# Substitutions in a minibinder against a Roseovarius phage tail assembly chaperone

The target is the phage tail assembly chaperone protein (E, or 41 or 14) from Roseovarius.

Target sequence: MFKIDQTPTFTHRVEIKVPANGGHELQDMQVTFRVLPDEEIEAFDMRTSRGEREFLAAAVVGFDDVEDEKGVALPYSHALRDRLIGLAYVRVAMINAYYAALMGKRVKN

Starting binder sequence: QESQEEEDLELFYAAAGLLRPGSRERYERRLERLEELYEEYDDNPGDEELANEINYLIYEAFVHVMRAERERERERERERQ

In silico complex, binder last:
Amino acid sequence: MFKIDQTPTFTHRVEIKVPANGGHELQDMQVTFRVLPDEEIEAFDMRTSRGEREFLAAAVVGFDDVEDEKGVALPYSHALRDRLIGLAYVRVAMINAYYAALMGKRVKN
Amino acid sequence: QESQEEEDLELFYAAAGLLRPGSRERYERRLERLEELYEEYDDNPGDEELANEINYLIYEAFVHVMRAERERERERERERQ
Repeated sequence: MFKIDQTPTFTHRVEIKVPANGGHELQDMQVTFRVLPDEEIEAFDMRTSRGEREFLAAAVVGFDDVEDEKGVALPYSHALRDRLIGLAYVRVAMINAYYAALMGKRVKN
Repeated sequence: QESQEEEDLELFYAAAGLLRPGSRERYERRLERLEELYEEYDDNPGDEELANEINYLIYEAFVHVMRAERERERERERERQ
């Protein structure tokens, strides 16, 4: 018997502070994340850039609104994902969006 | 309509609100630290050490709430049995 992974997903806007000219430029993308089991979340070493990249490689299953420098849309691929999560300013934005989304409903009353 | 920083601060307040009152003061100190880190990060965007520290505080708050909720559910199961 073959069983396909049925892990829930959600899509969330990710606001990225891209370094620019002594400050930053705000850019947005849409990221689709998997809801990882508690045990997997606890297993990543989130004090390190390696642990952050491993977490995001497991959690990120799609994105949208990503373009090259000429404004041409770049579709999701594992290679593009890995390139993006190699950047510290992308990782901080994605990780915070993930946890805020999972907890955010409770702070909006 | 809220910035990501505002969402992170609200997550921290929600986490503090789910904990016992004595723990709330500890999380309020961590919230002050998170605000300081965001100010420094705005001046140094892309700094990997600042990014990692911010990420860890948010992760730690989430894991703490997750564990507390799991323990409360285990208590309810024992009381039903």

All structures and binding effects here are model predictions, and experiments might show something different.

## D to E at position 42 and A to K at position 51

This mutant scores far below the starting design, and no reliable bound arrangement emerges. Originally, binder D42 forms a salt bridge with target K17, and binder A51 rests against target V92. A long, charged lysine may fit poorly beside that valine, though the longer acid could also contribute.

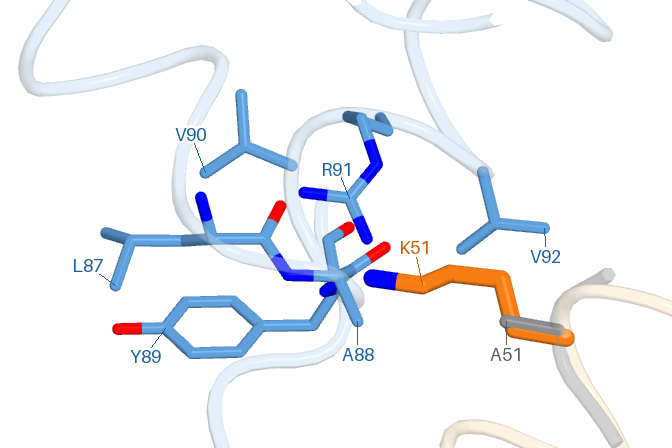
A to K at position 51, overlaid on the earlier pose near target A88, Y89, R91 and V92, with the old side chain gray, the new one orange and target residues blue. Here and below, any dashes link polar atoms that lie close in one sampled model; some don't hold up in repeat predictions, and the text doesn't count them.

## A to M at position 51 and Y to Q at position 56

The pair comes out behind in the prediction, again without a trustworthy pose. Methionine keeps binder position 51 nonpolar but needs more room beside target V92. Glutamine removes the ring that lay against target M46 and R47. Either crowding or lost packing could be responsible.

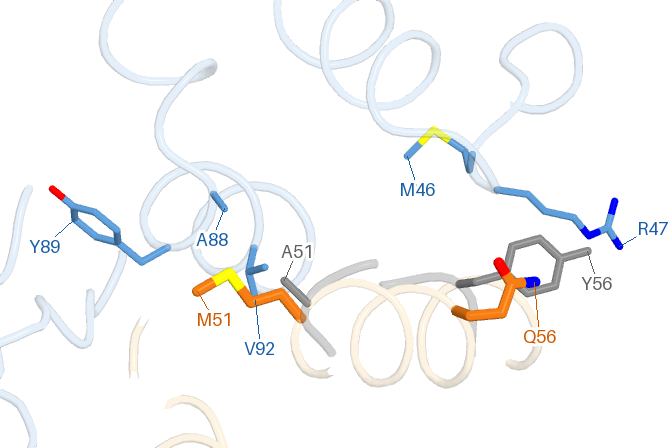
A to M at position 51 and Y to Q at position 56, with target M46, R47 and V92.

## E to P at position 2 and Y to T at position 59

This mutant scores far above the starting design and becomes the running best. Binder position 2 only grazes target R13, before and after. Binder Y59 touched target I41, M46 and Y99 and hydrogen-bonded to the I41 backbone. Threonine gives up I41, keeps the other packing and hydrogen-bonds to Y99. The smaller side chain may let the helix settle better, although the proline's share is unknown.

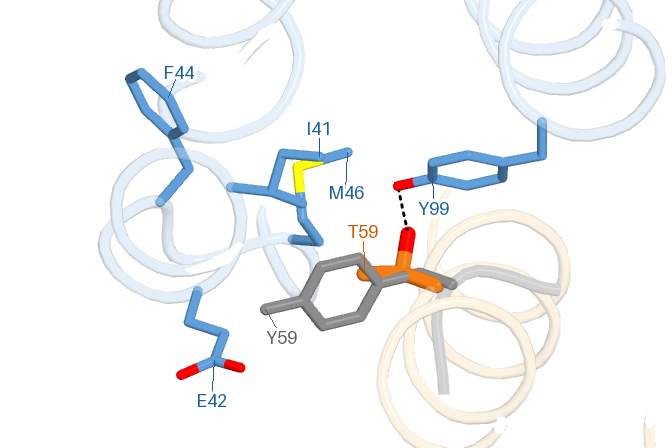
Y to T at position 59, with target I41, M46 and Y99.

## E to D at position 5 and V to L at position 63

Together these come out far ahead in the prediction, giving a new running best. Binder E5 had no stable partner, whereas D5 forms a salt bridge with target K17. Binder V63 touched target E42, and the longer leucine also reaches the nonpolar I41. Both the charge pair and the added packing are plausible sources of the gain.

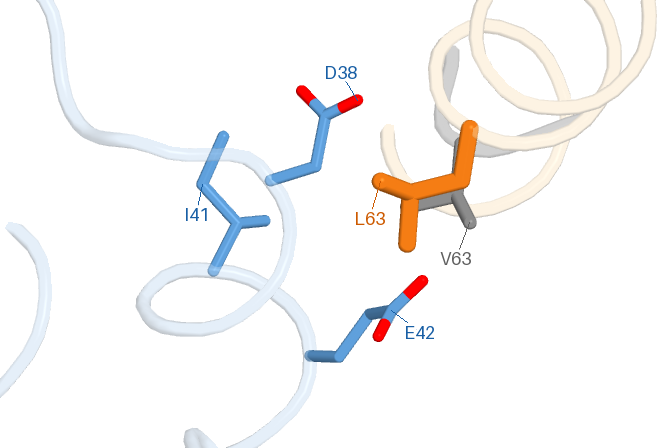
V to L at position 63, with target D38, I41 and E42.

## Y to A at position 56 and R to K at position 67

The mutant scores about level with the running best and is not kept. Binder A56 still touches target R47 but no longer reaches M46, and binder K67 loses arginine's salt bridge to target E42. Neither the ring nor that bridge seems essential.

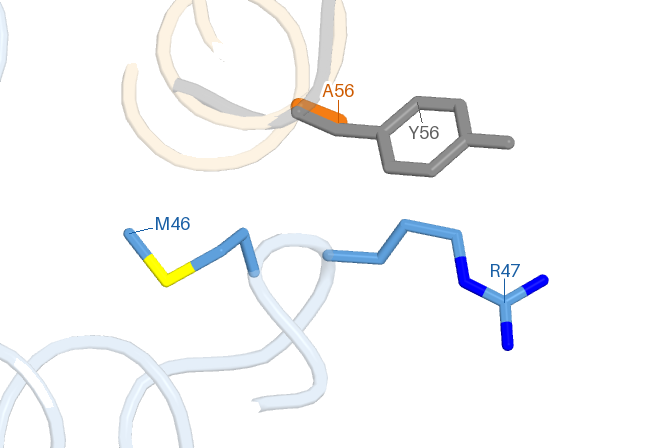
Y to A at position 56, with target M46 and R47.

## M to T at position 66 and R to K at position 67

The prediction hardly moves, so the running best stands. Binder M66 lay against target D38 and R106; threonine keeps the D38 contact and hydrogen-bonds to R106. Binder K67 only brushes target E42, where arginine made a salt bridge. This charged patch appears to accept a small polar residue at binder position 66.

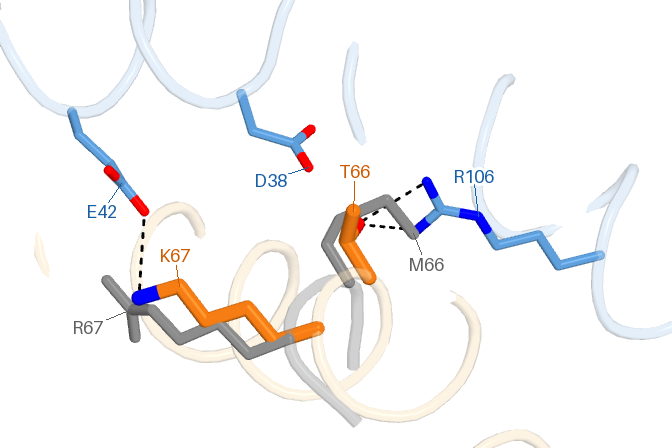
M to T at position 66 and R to K at position 67, with target D38, E42 and R106.

## A to I at position 15 and Y to F at position 41

This mutant roughly ties with the running best and is set aside. Binder I15 extends alanine's contact with target M103 to R106 and V107. Binder F41 keeps tyrosine's contact with target V92 and adds A88 and Y89. The tyrosine hydroxyl looks dispensable, but broader packing brings no clear gain.

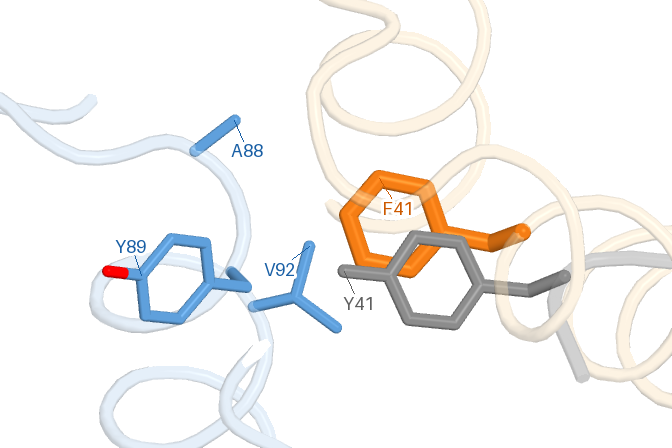
Y to F at position 41, with target A88, Y89 and V92.

## E to R at position 7 and N to S at position 52

These substitutions score far below the running best. Binder position 7 has no lasting target contact with either residue. Binder N52 hydrogen-bonded to target S49, while the shorter serine bonds to target E52. Elsewhere, binder D5 loses its salt bridge to target K17. The charge reversal at position 7 may shift the first helix, but the serine cannot be ruled out.

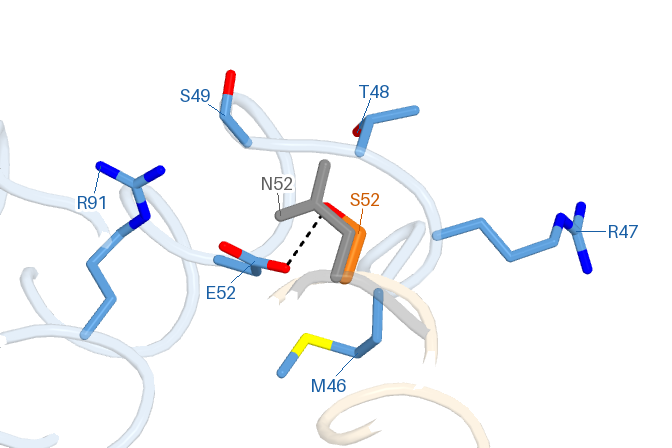
N to S at position 52, with target R47, S49 and E52.

## D to E at position 42 and A to K at position 51, on the running best

On this newer background, the pair again comes out far behind in the prediction, with no dependable pose. It alters the same contacts, binder D42 with target K17 and binder A51 with target V92. The gains made elsewhere do not rescue it.

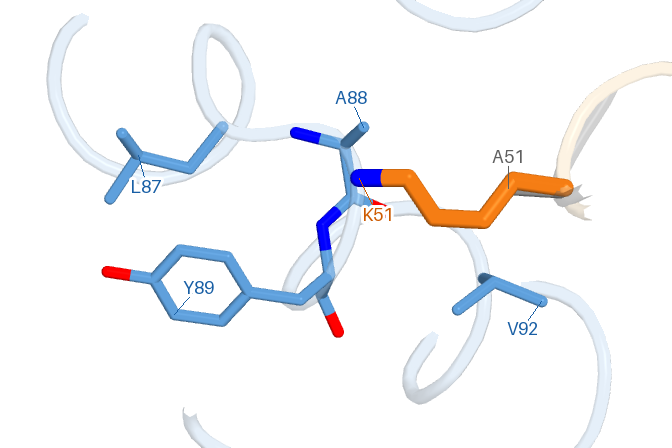
A to K at position 51, overlaid on the earlier pose near target A88, Y89 and V92.

## A to F at position 51 and N to Y at position 55

The mutant scores far below the running best and cannot be placed confidently. Binder A51 and N55 both sat against target V92, and N55 also touched target I95 and hydrogen-bonded to target E52 and N96. Aromatic rings probably crowd this close fit, and tyrosine is unlikely to reproduce the amide's bonds.

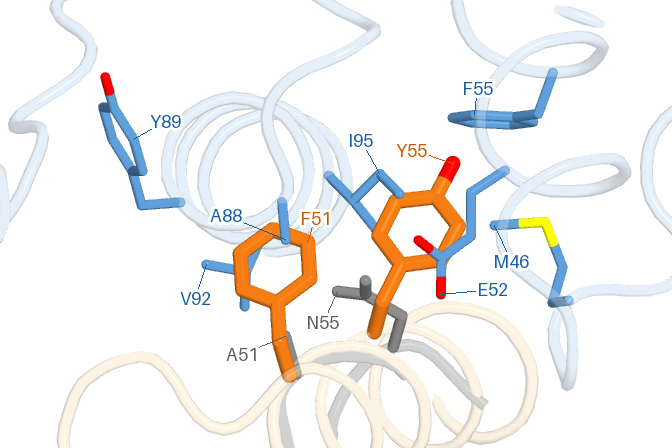
A to F at position 51 and N to Y at position 55, overlaid on the earlier pose near target E52, V92 and I95.

## Y to F at position 38 and Y to L at position 41

Here the mutant comes out behind in the prediction. Binder Y38 hydrogen-bonded to target N96; phenylalanine lacks the hydroxyl and touches target V92 instead. Binder L41 still meets V92, but without a flat ring. Losing either the bond or the ring could explain the drop.

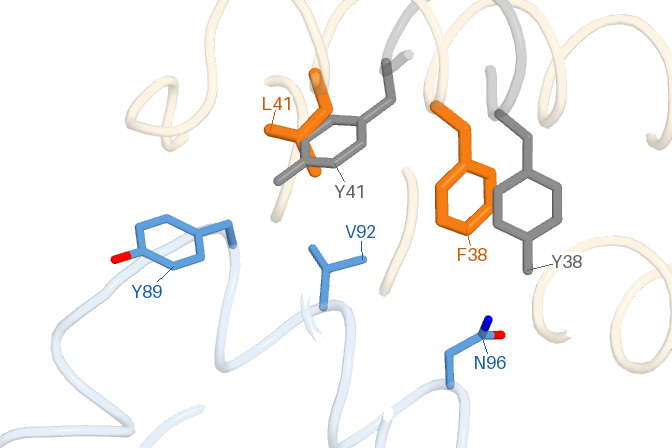
Y to F at position 38 and Y to L at position 41, with target Y89, V92 and N96.

## N to E at position 55 and R to Q at position 70

This pair scores far below the running best, leaving the bound arrangement uncertain. Glutamate puts a negative charge where binder N55 hydrogen-bonded to target E52, so repulsion is likely. Glutamine also removes the charge that let binder R70 form salt bridges with target D38 and E42. Both changes look ill suited to their acidic neighbors.

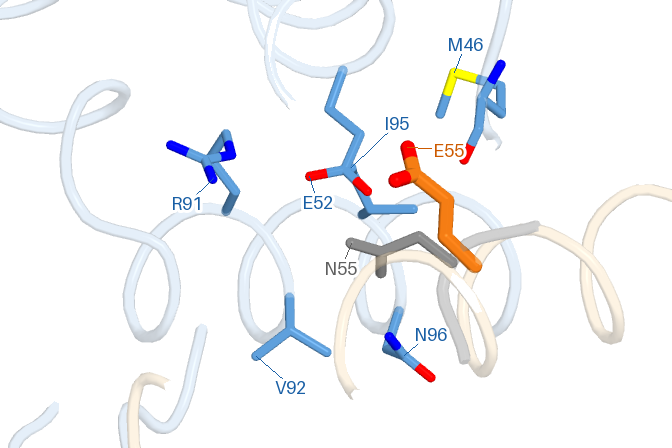
N to E at position 55, overlaid on the earlier pose near target E52, V92, I95 and N96.

## D to M at position 42 and I to S at position 58

The prediction is essentially unchanged, and neither substitution is kept. Binder M42 trades the salt bridge to target K17 for packing on K17 and H24, with a backbone hydrogen bond to H24. Binder S58 touches target Y99 but loses isoleucine's contact with N96. Position 42 apparently needs no charge, which casts more suspicion on the earlier lysine at position 51.

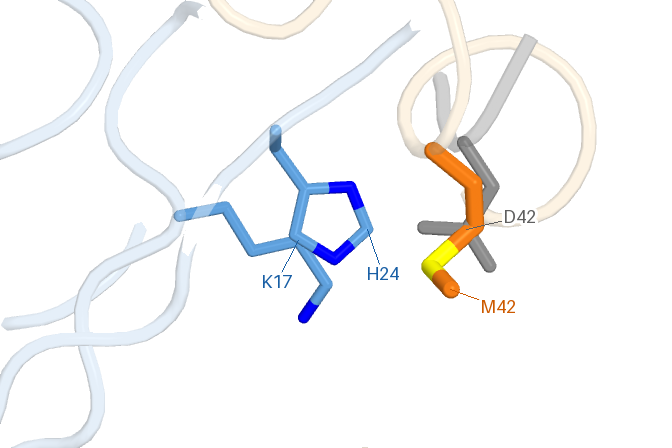
D to M at position 42, with target K17 and H24.

## A to K at position 15 and Y to E at position 56

This mutant scores below the running best. Binder K15 leaves alanine's partner, target M103, to touch V107 and hydrogen-bond to its backbone. Binder E56 loses target M46 and touches R47 without forming a salt bridge. The bridge from binder D5 to target K17 also disappears. Charges may be unwelcome beside these methionines.

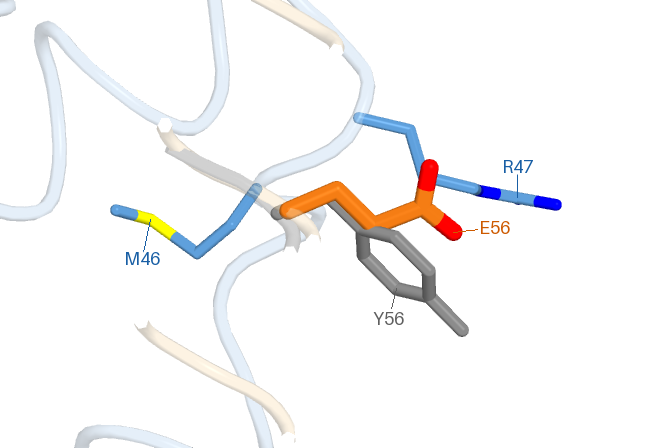
Y to E at position 56, with target M46 and R47.

## Y to L at position 41 and I to L at position 58

The pair comes out far behind in the prediction. Binder L41 still touches target V92, and binder L58 still touches target N96 and Y99, so the direct contacts do not explain the loss. Both mutants with leucine at position 41 fare worse while one with phenylalanine holds level, suggesting that a ring matters there.

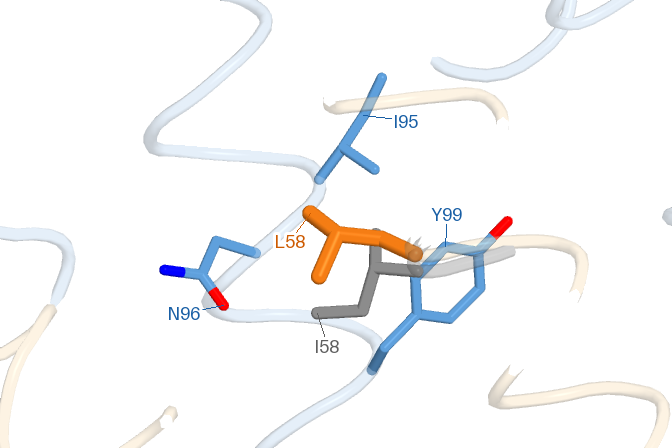
I to L at position 58, with target I95, N96 and Y99.

## D to V at position 8 and Y to A at position 56

This mutant scores above the running best and replaces it. Binder D8 lay against target A100, whereas V8 packs against N96. Binder A56 keeps target R47 and loses M46, and binder Q4 gains hydrogen bonds with the backbone of target E15. Removing a charge beside a nonpolar surface may help. Alanine at position 56 was neutral in an earlier pairing, which hints at the valine without proving it responsible.

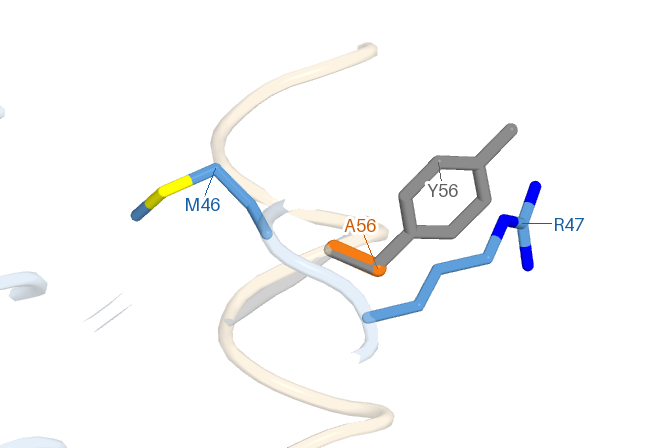
Y to A at position 56, with target M46 and R47.

## L to F at position 63 and E to S at position 69

The mutant scores about even with the running best and is not carried forward. Binder F63 adds target D38 to leucine's contacts with I41 and E42. Binder S69 loses the salt bridge to target R106 and scarcely reaches it. These effects may cancel, or both may be small.

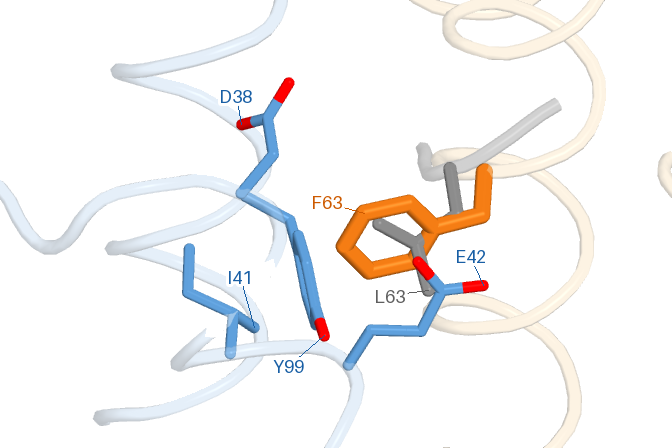
L to F at position 63, with target D38, I41 and E42.

## A to L at position 14 and V to Y at position 65

Neither ahead nor behind in the prediction, this mutant leaves the running best in place. Binder L14 touches target V107 as alanine did, and binder Y65 touches target M103 as valine did. There seems to be room for larger side chains here, but little reward.

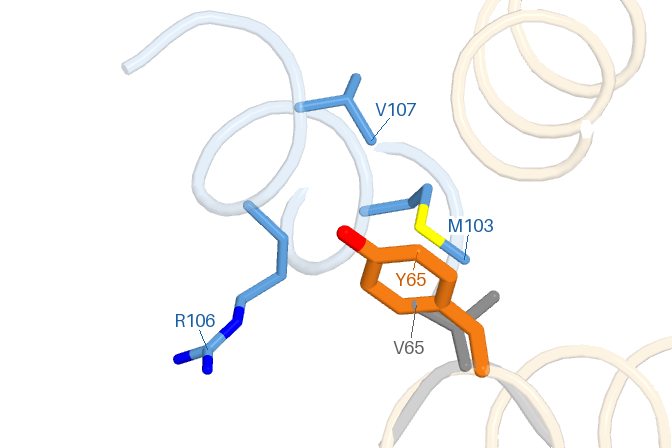
V to Y at position 65, with target M103, R106 and V107.

## What this target wants from a binder

The best design overall scores far above the start, with a confidently predicted interface. It carries the substitutions that give P2, D5, V8, A56, T59 and L63.

Final binder sequence: QPSQDEEVLELFYAAAGLLRPGSRERYERRLERLEELYEEYDDNPGDEELANEINALITEAFLHVMRAERERERERERERQ

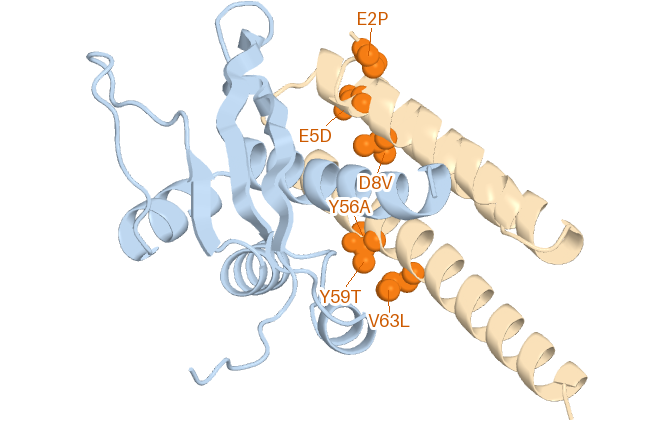
The final complex, with the target pale blue, the binder pale orange and side chains that differ from the start as orange spheres.

The predictions favor close packing along the target helix bearing V92, N96, Y99 and M103. Around target V92 and N96, they favor a small residue at binder position 51, a neutral amide at 55, an aromatic ring at 41 and probably the hydroxyl of Y38. Binder V8, L11, F12 and F62 provide nonpolar cover from target N96 to M103, though the last three were never varied. Binder T59 offers a compact hydrogen-bonding partner for target Y99, and binder L63 reaches target I41.

Around this core, the favored design pairs binder D5 with target K17, binder E48 with target R91 and binder R70 with target D38. The salt bridges from binder positions 42, 67 and 69 appear more negotiable, and extra bulk at 14, 15 or 65 brings no evident predicted gain.

The predictions argue against large side chains at binder position 51, an acid or ring at 55, and leucine at 41. Since every substitution came with a partner, these preferences remain inferences, strongest where different pairings agree.